The target is a bacterial DUF4250 domain-containing protein.

Target sequence: MAFENLSKMDPYILLSMVNMKLRDFDDHDLDSFCATYEINREELEKKLKDAGFEYDPETNQFKYNSL

Starting antibody Fv, with VH and VL each numbered sequentially: VH: EVQLQESGPSLVKPSQTLSLTCSVTGDSSTLVLWNWIRKFPGNKLEYMGYIASSGHKFYNPSLESRISITRDTSKNQYYLQLNSVTTEDTATYFCARIELDDNYLYWGQGTTLTVSS VL: QAVVTQESALTTSPGETVTLTCRSSTGAVTDGYFANWVQEKPDHLFTGLIGGTSYRVPGVPARFSGSLIGDKAALTITGAQTEDEAIYFCALSEYRSYVFGGGTKLTVL

Backbone model:
Amino acid sequence: MAFENLSKMDPYILLSMVNMKLRDFDDHDLDSFCATYEINREELEKKLKDAGFEYDPETNQFKYNSL
Amino acid sequence: EVQLQESGPSLVKPSQTLSLTCSVTGDSSTLVLWNWIRKFPGNKLEYMGYIASSGHKFYNPSLESRISITRDTSKNQYYLQLNSVTTEDTATYFCARIELDDNYLYWGQGTTLTVSS
Amino acid sequence: QAVVTQESALTTSPGETVTLTCRSSTGAVTDGYFANWVQEKPDHLFTGLIGGTSYRVPGVPARFSGSLIGDKAALTITGAQTEDEAIYFCALSEYRSYVFGGGTKLTVL
Repeated sequence: MAFENLSKMDPYILLSMVNMKLRDFDDHDLDSFCATYEINREELEKKLKDAGFEYDPETNQFKYNSL
Repeated sequence: EVQLQESGPSLVKPSQTLSLTCSVTGDSSTLVLWNWIRKFPGNKLEYMGYIASSGHKFYNPSLESRISITRDTSKNQYYLQLNSVTTEDTATYFCARIELDDNYLYWGQGTTLTVSS
Repeated sequence: QAVVTQESALTTSPGETVTLTCRSSTGAVTDGYFANWVQEKPDHLFTGLIGGTSYRVPGVPARFSGSLIGDKAALTITGAQTEDEAIYFCALSEYRSYVFGGGTKLTVL
């Protein structure tokens, strides 16, 4: 399953998939998204952060975190 | 509007290295993935890999020992190299673009490459 | 390794509704597979139709819709037109990359 084994997913493909779903869901935030798809939020955030992306609650999107 | 055009030789001999260029015009870029996909005779598509705007790369494990994807951002060009080719590498090769906010592929026009003696 | 399976060919007529399906060897297709549908017309013209199971790409005619039907992803063309004659590929996100189906040749007679 695409979301059942986050450790094996490509982080950029995962980013695109997650941001697409977050953008298009009314009343959706990251907690609601993770609950809907049965994703551990901490695991998701760590995987995307390791690739340079952090969740931005103002846009409800993961964004590239430039140093 | 973003346009992608593949270029390179149409014929390569077995054991040689296949080298293709993707030229991009009209790019108003943010973070994107620059992908390579090939279509074999018989309608089989294979995802080959990408290079991200950050320089991060992913290669299909079936090709990992032979593939290299690189870029020259000053020229808006992206490159595919595939080493040690055989006749099984005969295909139409496409570059394709994913913006990280979307999850669908913008396809190039394709270039057919034949591996033959 | 995941195998994605589609009908090899389907025939329909103008004005009819036709449904193409996309199955995964790894299990029932859910929204988490982020099913994508692309159309190939002659001379390697690839056009994206549907992303994320059901999200129609901007500019794609409303007669194209994506859904889940049973354990499969589905592309439905409601009121097929002769210009819809094409090969349709689905792609599923499996582990580290996309896996494409073998394509369905749709004939509109």

All structures and binding effects described here are computed, not measured in a laboratory.

The first trial makes VH F58E+L100M, and the predicted effect is negative. In the starting design, the first template, VH F58 rests against target D10, while L100 in CDR-H3 touches target Y12, L15 and F53 and hydrogen-bonds to S16 through its backbone. The variant cannot be placed reliably, so its contacts are unknown. Glutamate might be repelled by D10, but either mutation could be responsible.

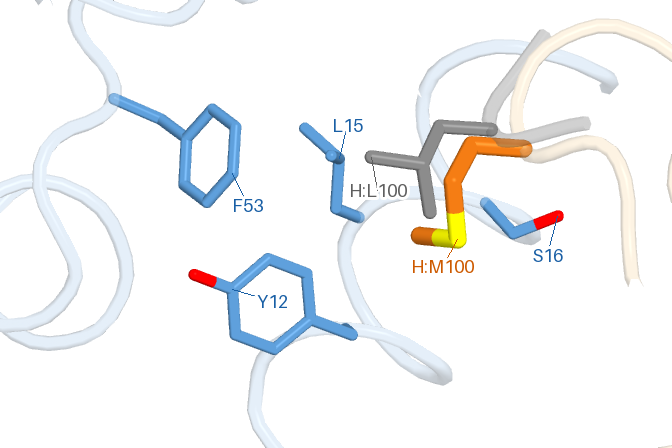
VH L100M with target Y12, L15, S16 and F53; close-ups show old side chains in gray, new ones in orange and target residues in blue. Throughout, dashed lines are the polar contacts of just the one model drawn; the discussion ignores those that don't recur across predictions.

VH Y50E+N103F ranks far worse. In the template, Y50 in CDR-H2 hydrogen-bonds to target D10 and lies against Y12, while N103 in CDR-H3 meets target S16 and M20. Again the binding geometry is uncertain. Plausibly, an acid suits D10 poorly or a phenyl ring crowds the helix at S16. The template stays.

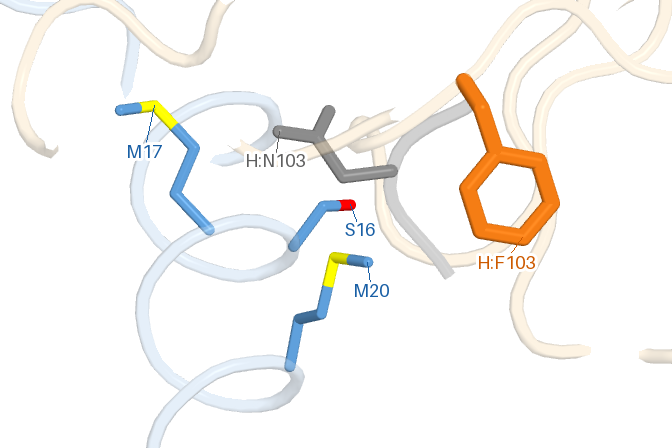
VH N103F, overlaid on the template's pose, with target S16, M17 and M20.

Combining VH S54T with VL S93L+E94Y gives higher predicted affinity. VH T54 keeps serine's hydrogen bond to target Y12 and adds contact with Y12 and Y64, as might be expected of an extra methyl beside aromatic rings. In CDR-L3, S93 touched target M17, whereas L93 meets the hydrophobic I13. Position 94 has no lasting contact before or after. Nearby, VL Y95 gains a backbone-to-backbone hydrogen bond with target D10, and R96 settles against D10 too. The credit cannot be divided, and all three mutations enter the template.

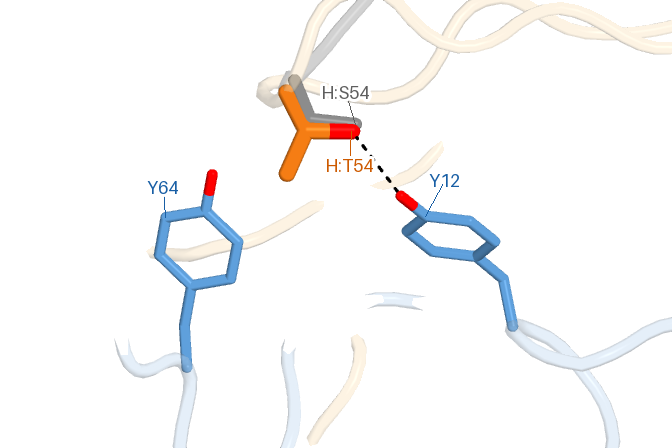
VH S54T with target Y12 and Y64.

VH S29I with VL L93I is computed to be favorable. VL I93 keeps leucine's contact with target I13 and also reaches M17, so branching nearer the backbone may fit this helix face better. VH position 29 makes no stable contact with the target in either form. In CDR-H3, L100 gains a backbone hydrogen bond to target N19, and D102 recovers a salt bridge with R23 seen in the starting design. Both mutations are carried forward.

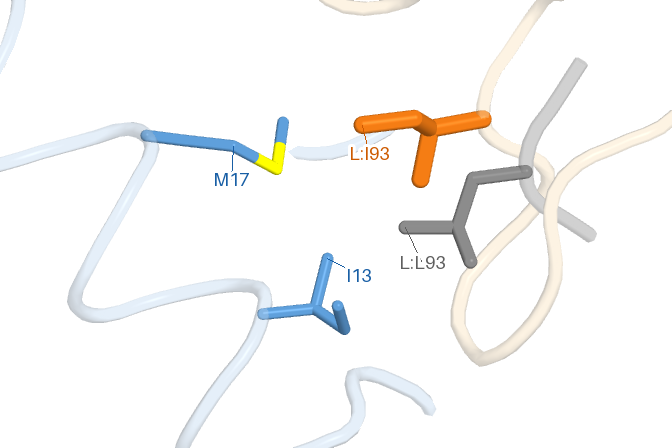
VL L93I with target I13 and M17.

The next trial, VL G32D+F34M in CDR-L1, is more likely to bind, by the model. G32 only grazed target A2 and M17; D32 contacts both and forms a salt bridge with K21. F34 spread across target F3, M17, M20 and K21, while M34 touches only M17, so the pair may be trading broad nonpolar contact for a charge match.

Elsewhere, VL Y55 gains a hydrogen bond to target D24. VH L100 moves its backbone bond from target N19 to S16 and leaves L15, and VH L31 leaves target Y64. This variant becomes the template.

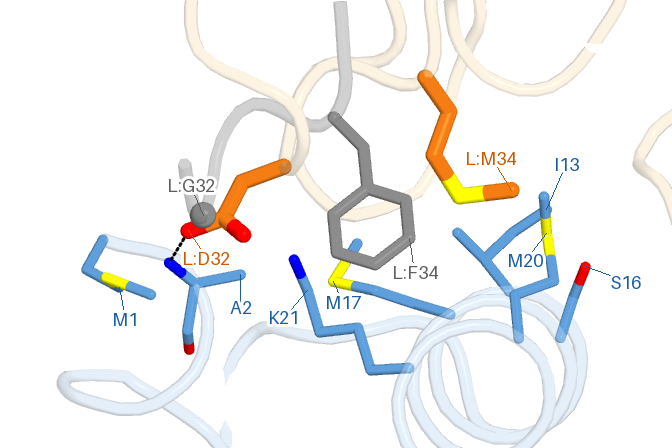
VL G32D+F34M with target M1, A2, I13, S16, M17, M20 and K21.

With VH L105M and VL M34F, predicted affinity is about the same. The restored ring covers target I13, S16 and M20 as well as M17, but VL D32 loses M17 and hands its K21 salt bridge to neighboring D31. VH position 105 stays out of steady contact. A wider footprint brings no evident gain, and the template is kept.

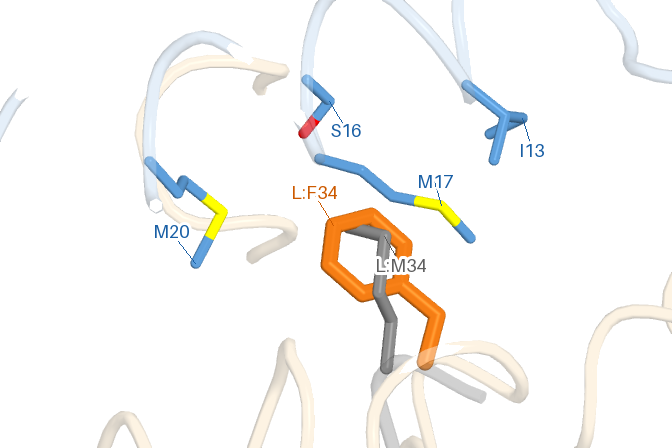
VL M34F with target I13, S16, M17 and M20.

VH L105M with VL M34F+I93L ranks much worse. VL F34 touches target I13, M17 and M20, and VL D31 again takes over the bridge to K21. The only sequence difference from the previous trial is I93L, which isolates leucine as the costly change in this background. Both isomers contact only target I13 here, so the contacts do not explain the drop; a subtler difference in shape may.

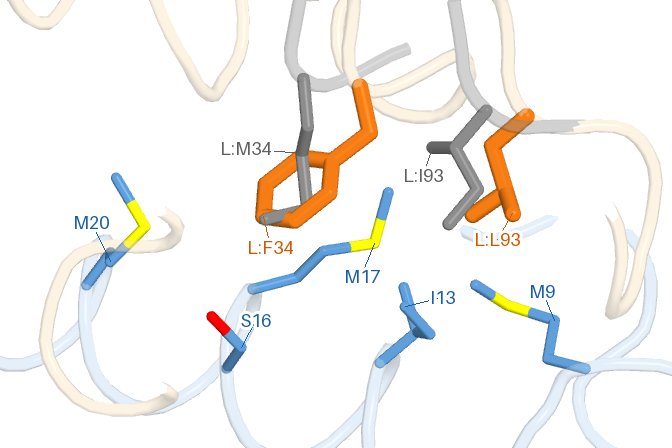
VL M34F+I93L with target M9, I13, S16, M17 and M20.

For VH F58Y with VL M34F+I93L, the predicted effect is strongly negative. VH Y58 merely brushes target D10, as phenylalanine does in the template, so its hydroxyl finds no evident use. VL positions 34 and 93 keep their partners, target M17 and I13, while VL D32 loses both M17 and the K21 bridge. New contacts from VH L31, L100 and N103 do not compensate. Leucine at 93 is again a suspect.

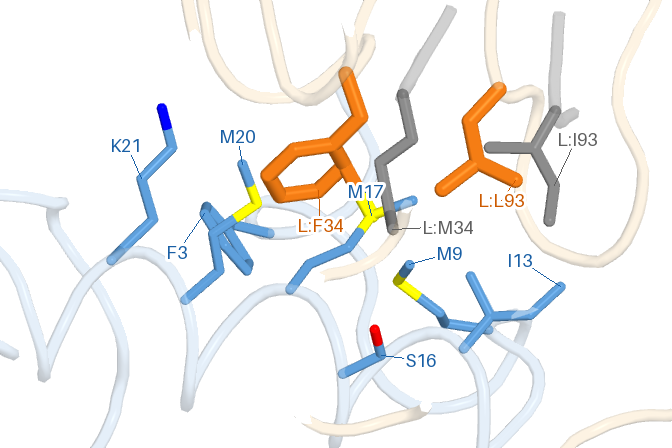
VL M34F+I93L with target F3, M9, I13, S16, M17, M20 and K21.

VL Y55S+Y95M lowers predicted affinity. Y55 in CDR-L2 lies against target M20 and hydrogen-bonds to D24, whereas the short serine only skims M20. M95 retains contact with target K8 and M9 and the backbone bond to D10, but loses tyrosine's contact and hydrogen bond with N5. Each tyrosine offers a broad ring with a polar tip, and losing either could account for the result. Neither mutation is kept.

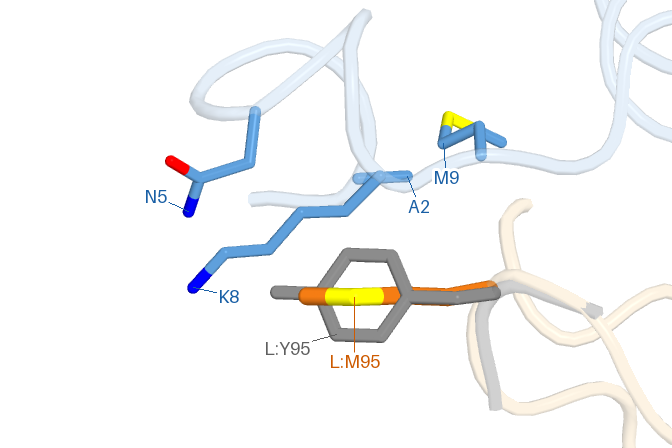
VL Y95M with target A2, N5, K8 and M9.

VL M34F+I93L, with VH unchanged, is computed to be strongly unfavorable. F34 adds target M20 to M17, L93 still meets I13, and the K21 bridge passes from VL D32 to D31. VH D102 loses its bridge to target R23, and VL Y95 its backbone bond to D10. The pair therefore suffices for a large predicted loss, without VH L105M or F58Y.

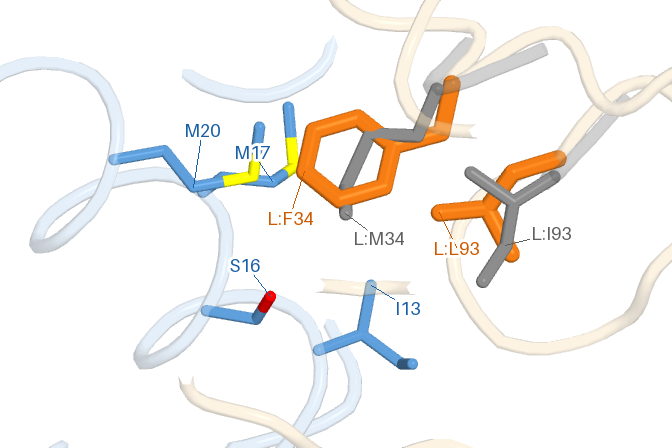
VL M34F+I93L with target I13, S16, M17 and M20.

By the model, VL D32F+M34F+R96S is less likely to bind. F32 touches target F3, K21 and Y37 in place of A2 and M17, but cannot form a salt bridge. F34 adds target M20 and K21, and S96 stays against D10 while hydrogen-bonding to its backbone. Meanwhile, VL Y95 loses its backbone bond to target D10, and VH L100 its bond to S16. Added nonpolar contact may not repay these polar losses, and the template stands.

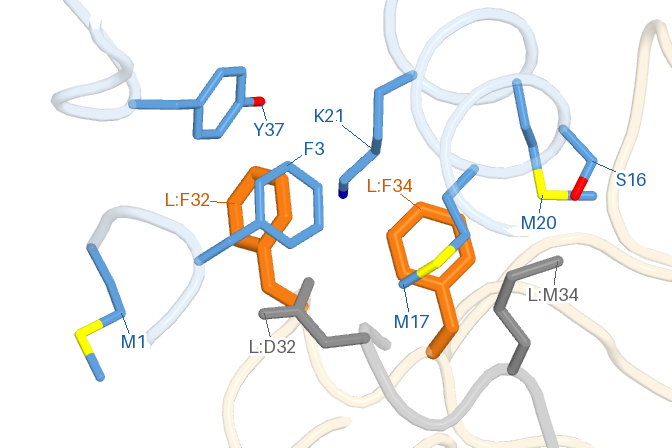
VL D32F+M34F with target M1, F3, S16, M17, M20, K21 and Y37.

Predicted affinity is far lower for VL D31R+Y98P. D31 only grazed target K21; arginine reaches M20 and forms a salt bridge with D24. Proline gives up Y98's faint contact with target I13, and VL Y95 comes away from N5 and K8. Proline restricts the backbone and may reshape CDR-L3, though a positive charge near K21 could also contribute. A new salt bridge does not guarantee a better design.

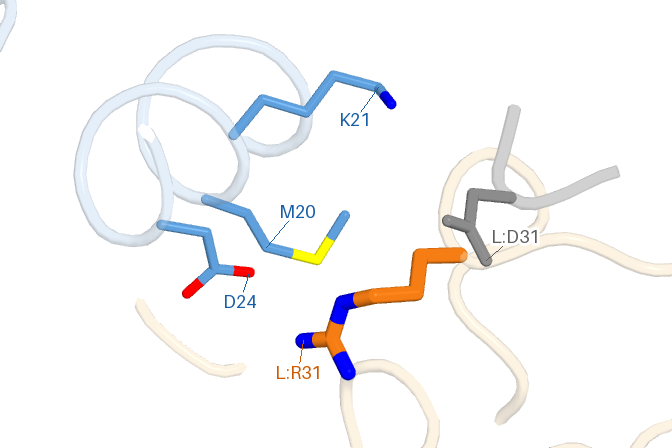
VL D31R with target M20, K21 and D24.

VH E99D with VL M34F ranks about level with the template, which is retained. The shorter VH D99 lightly touches target S16, where glutamate had no steady partner. VL F34 covers target M17, M20 and K21, and VL D32 leaves M17 but keeps its salt bridge. VH L100 trades target S16 for L15. With isoleucine at VL 93, phenylalanine at 34 again appears tolerated.

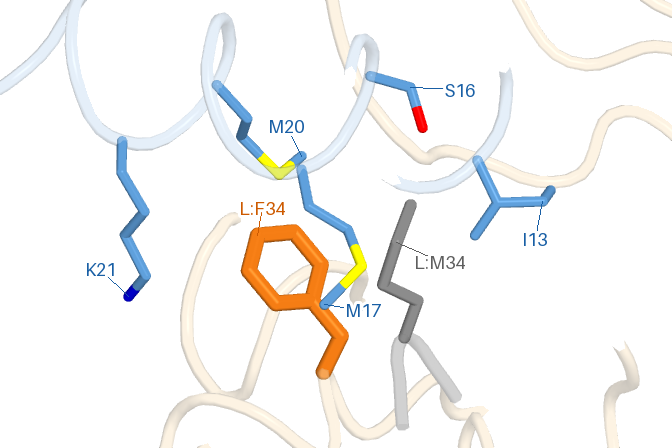
VL M34F with target I13, S16, M17, M20 and K21.

Pairing VH E99D with VL I93L has a negative predicted effect. VH D99 has no lasting target contact, and VL L93 touches target I13 just as isoleucine does. VH L100 gains target L15, but VL D32 loses its bridge to K21. Since E99D was part of a neutral pair, leucine is the likelier cause, here even with M34 in place. The template is unchanged.

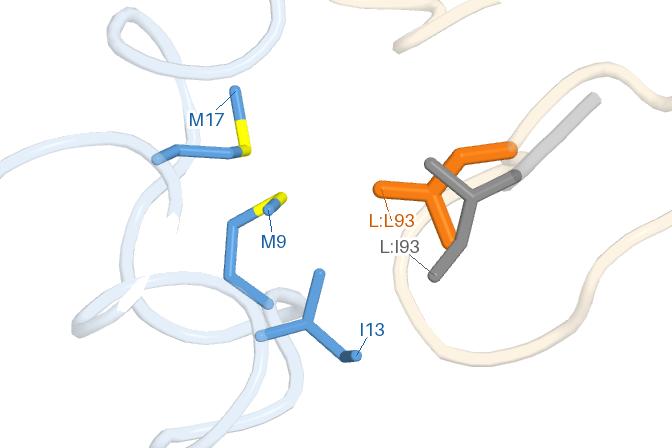
VL I93L with target M9, I13 and M17.

VH L31V with VL R96P is computed to be markedly unfavorable. In CDR-H1, V31 keeps leucine's contact with target F53 and adds Y12 and Y64. VL P96, however, gives up arginine's contact with target D10 and only brushes I13, while Y95 loses N5 and its backbone bond to D10. Proline may again be distorting CDR-L3, although valine's own effect is not separated out. Both are dropped.

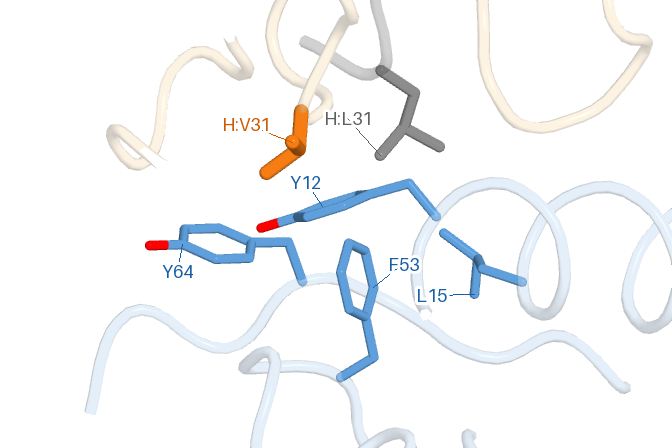
VH L31V with target Y12, L15, F53 and Y64.

The best design overall is the template from the fifth trial, carrying VH S29I+S54T and VL G32D+F34M+S93I+E94Y. It ranks far better than the start, with moderate confidence in its predicted interface.

Final sequence: VH: EVQLQESGPSLVKPSQTLSLTCSVTGDSITLVLWNWIRKFPGNKLEYMGYIASTGHKFYNPSLESRISITRDTSKNQYYLQLNSVTTEDTATYFCARIELDDNYLYWGQGTTLTVSS VL: QAVVTQESALTTSPGETVTLTCRSSTGAVTDDYMANWVQEKPDHLFTGLIGGTSYRVPGVPARFSGSLIGDKAALTITGAQTEDEAIYFCALIYYRSYVFGGGTKLTVL

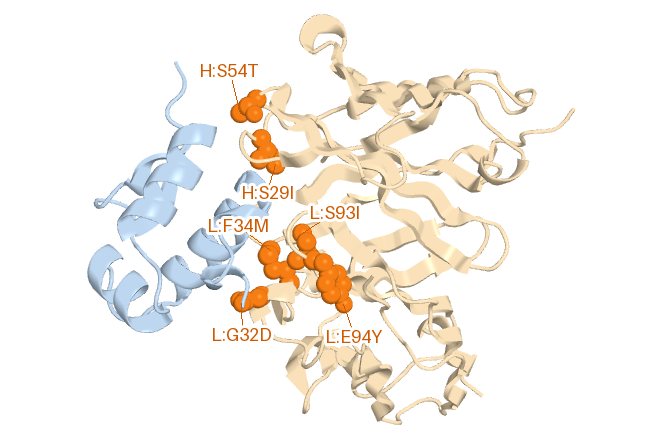
The whole final complex, with the target pale blue, the binder pale orange and side chains that differ from the start as orange spheres.

The predictions favor a binder that covers the target helix from Y12 to D24 with nonpolar side chains and matches the polar groups around it. Target Y12 is enclosed by VH L33, A52, T54, H56 and L100, with threonine supplying both a hydroxyl and a methyl, while VH L31 covers nearby F53. At target I13, the clearest preference is for isoleucine over leucine at VL 93. Over target M17, VL 34 accepts methionine or phenylalanine.

Around this core, the favored design places acids opposite the target's bases: VL D32 at K21 and VH D102 at R23. Tyrosines provide hydrogen bonds, from VH 50 to target D10, VL 55 to D24 and VL 95 to N5, and VL R96 lies against D10.

On evidence from combined mutations, the predictions argue against acids facing target D10, prolines at VL 96 or 98, replacing those tyrosines, and removing the CDR-L1 acids near K21. Extra contacts alone are a poor guide to predicted affinity, especially when CDR-L3 loses its hold on the target loop from N5 to D10.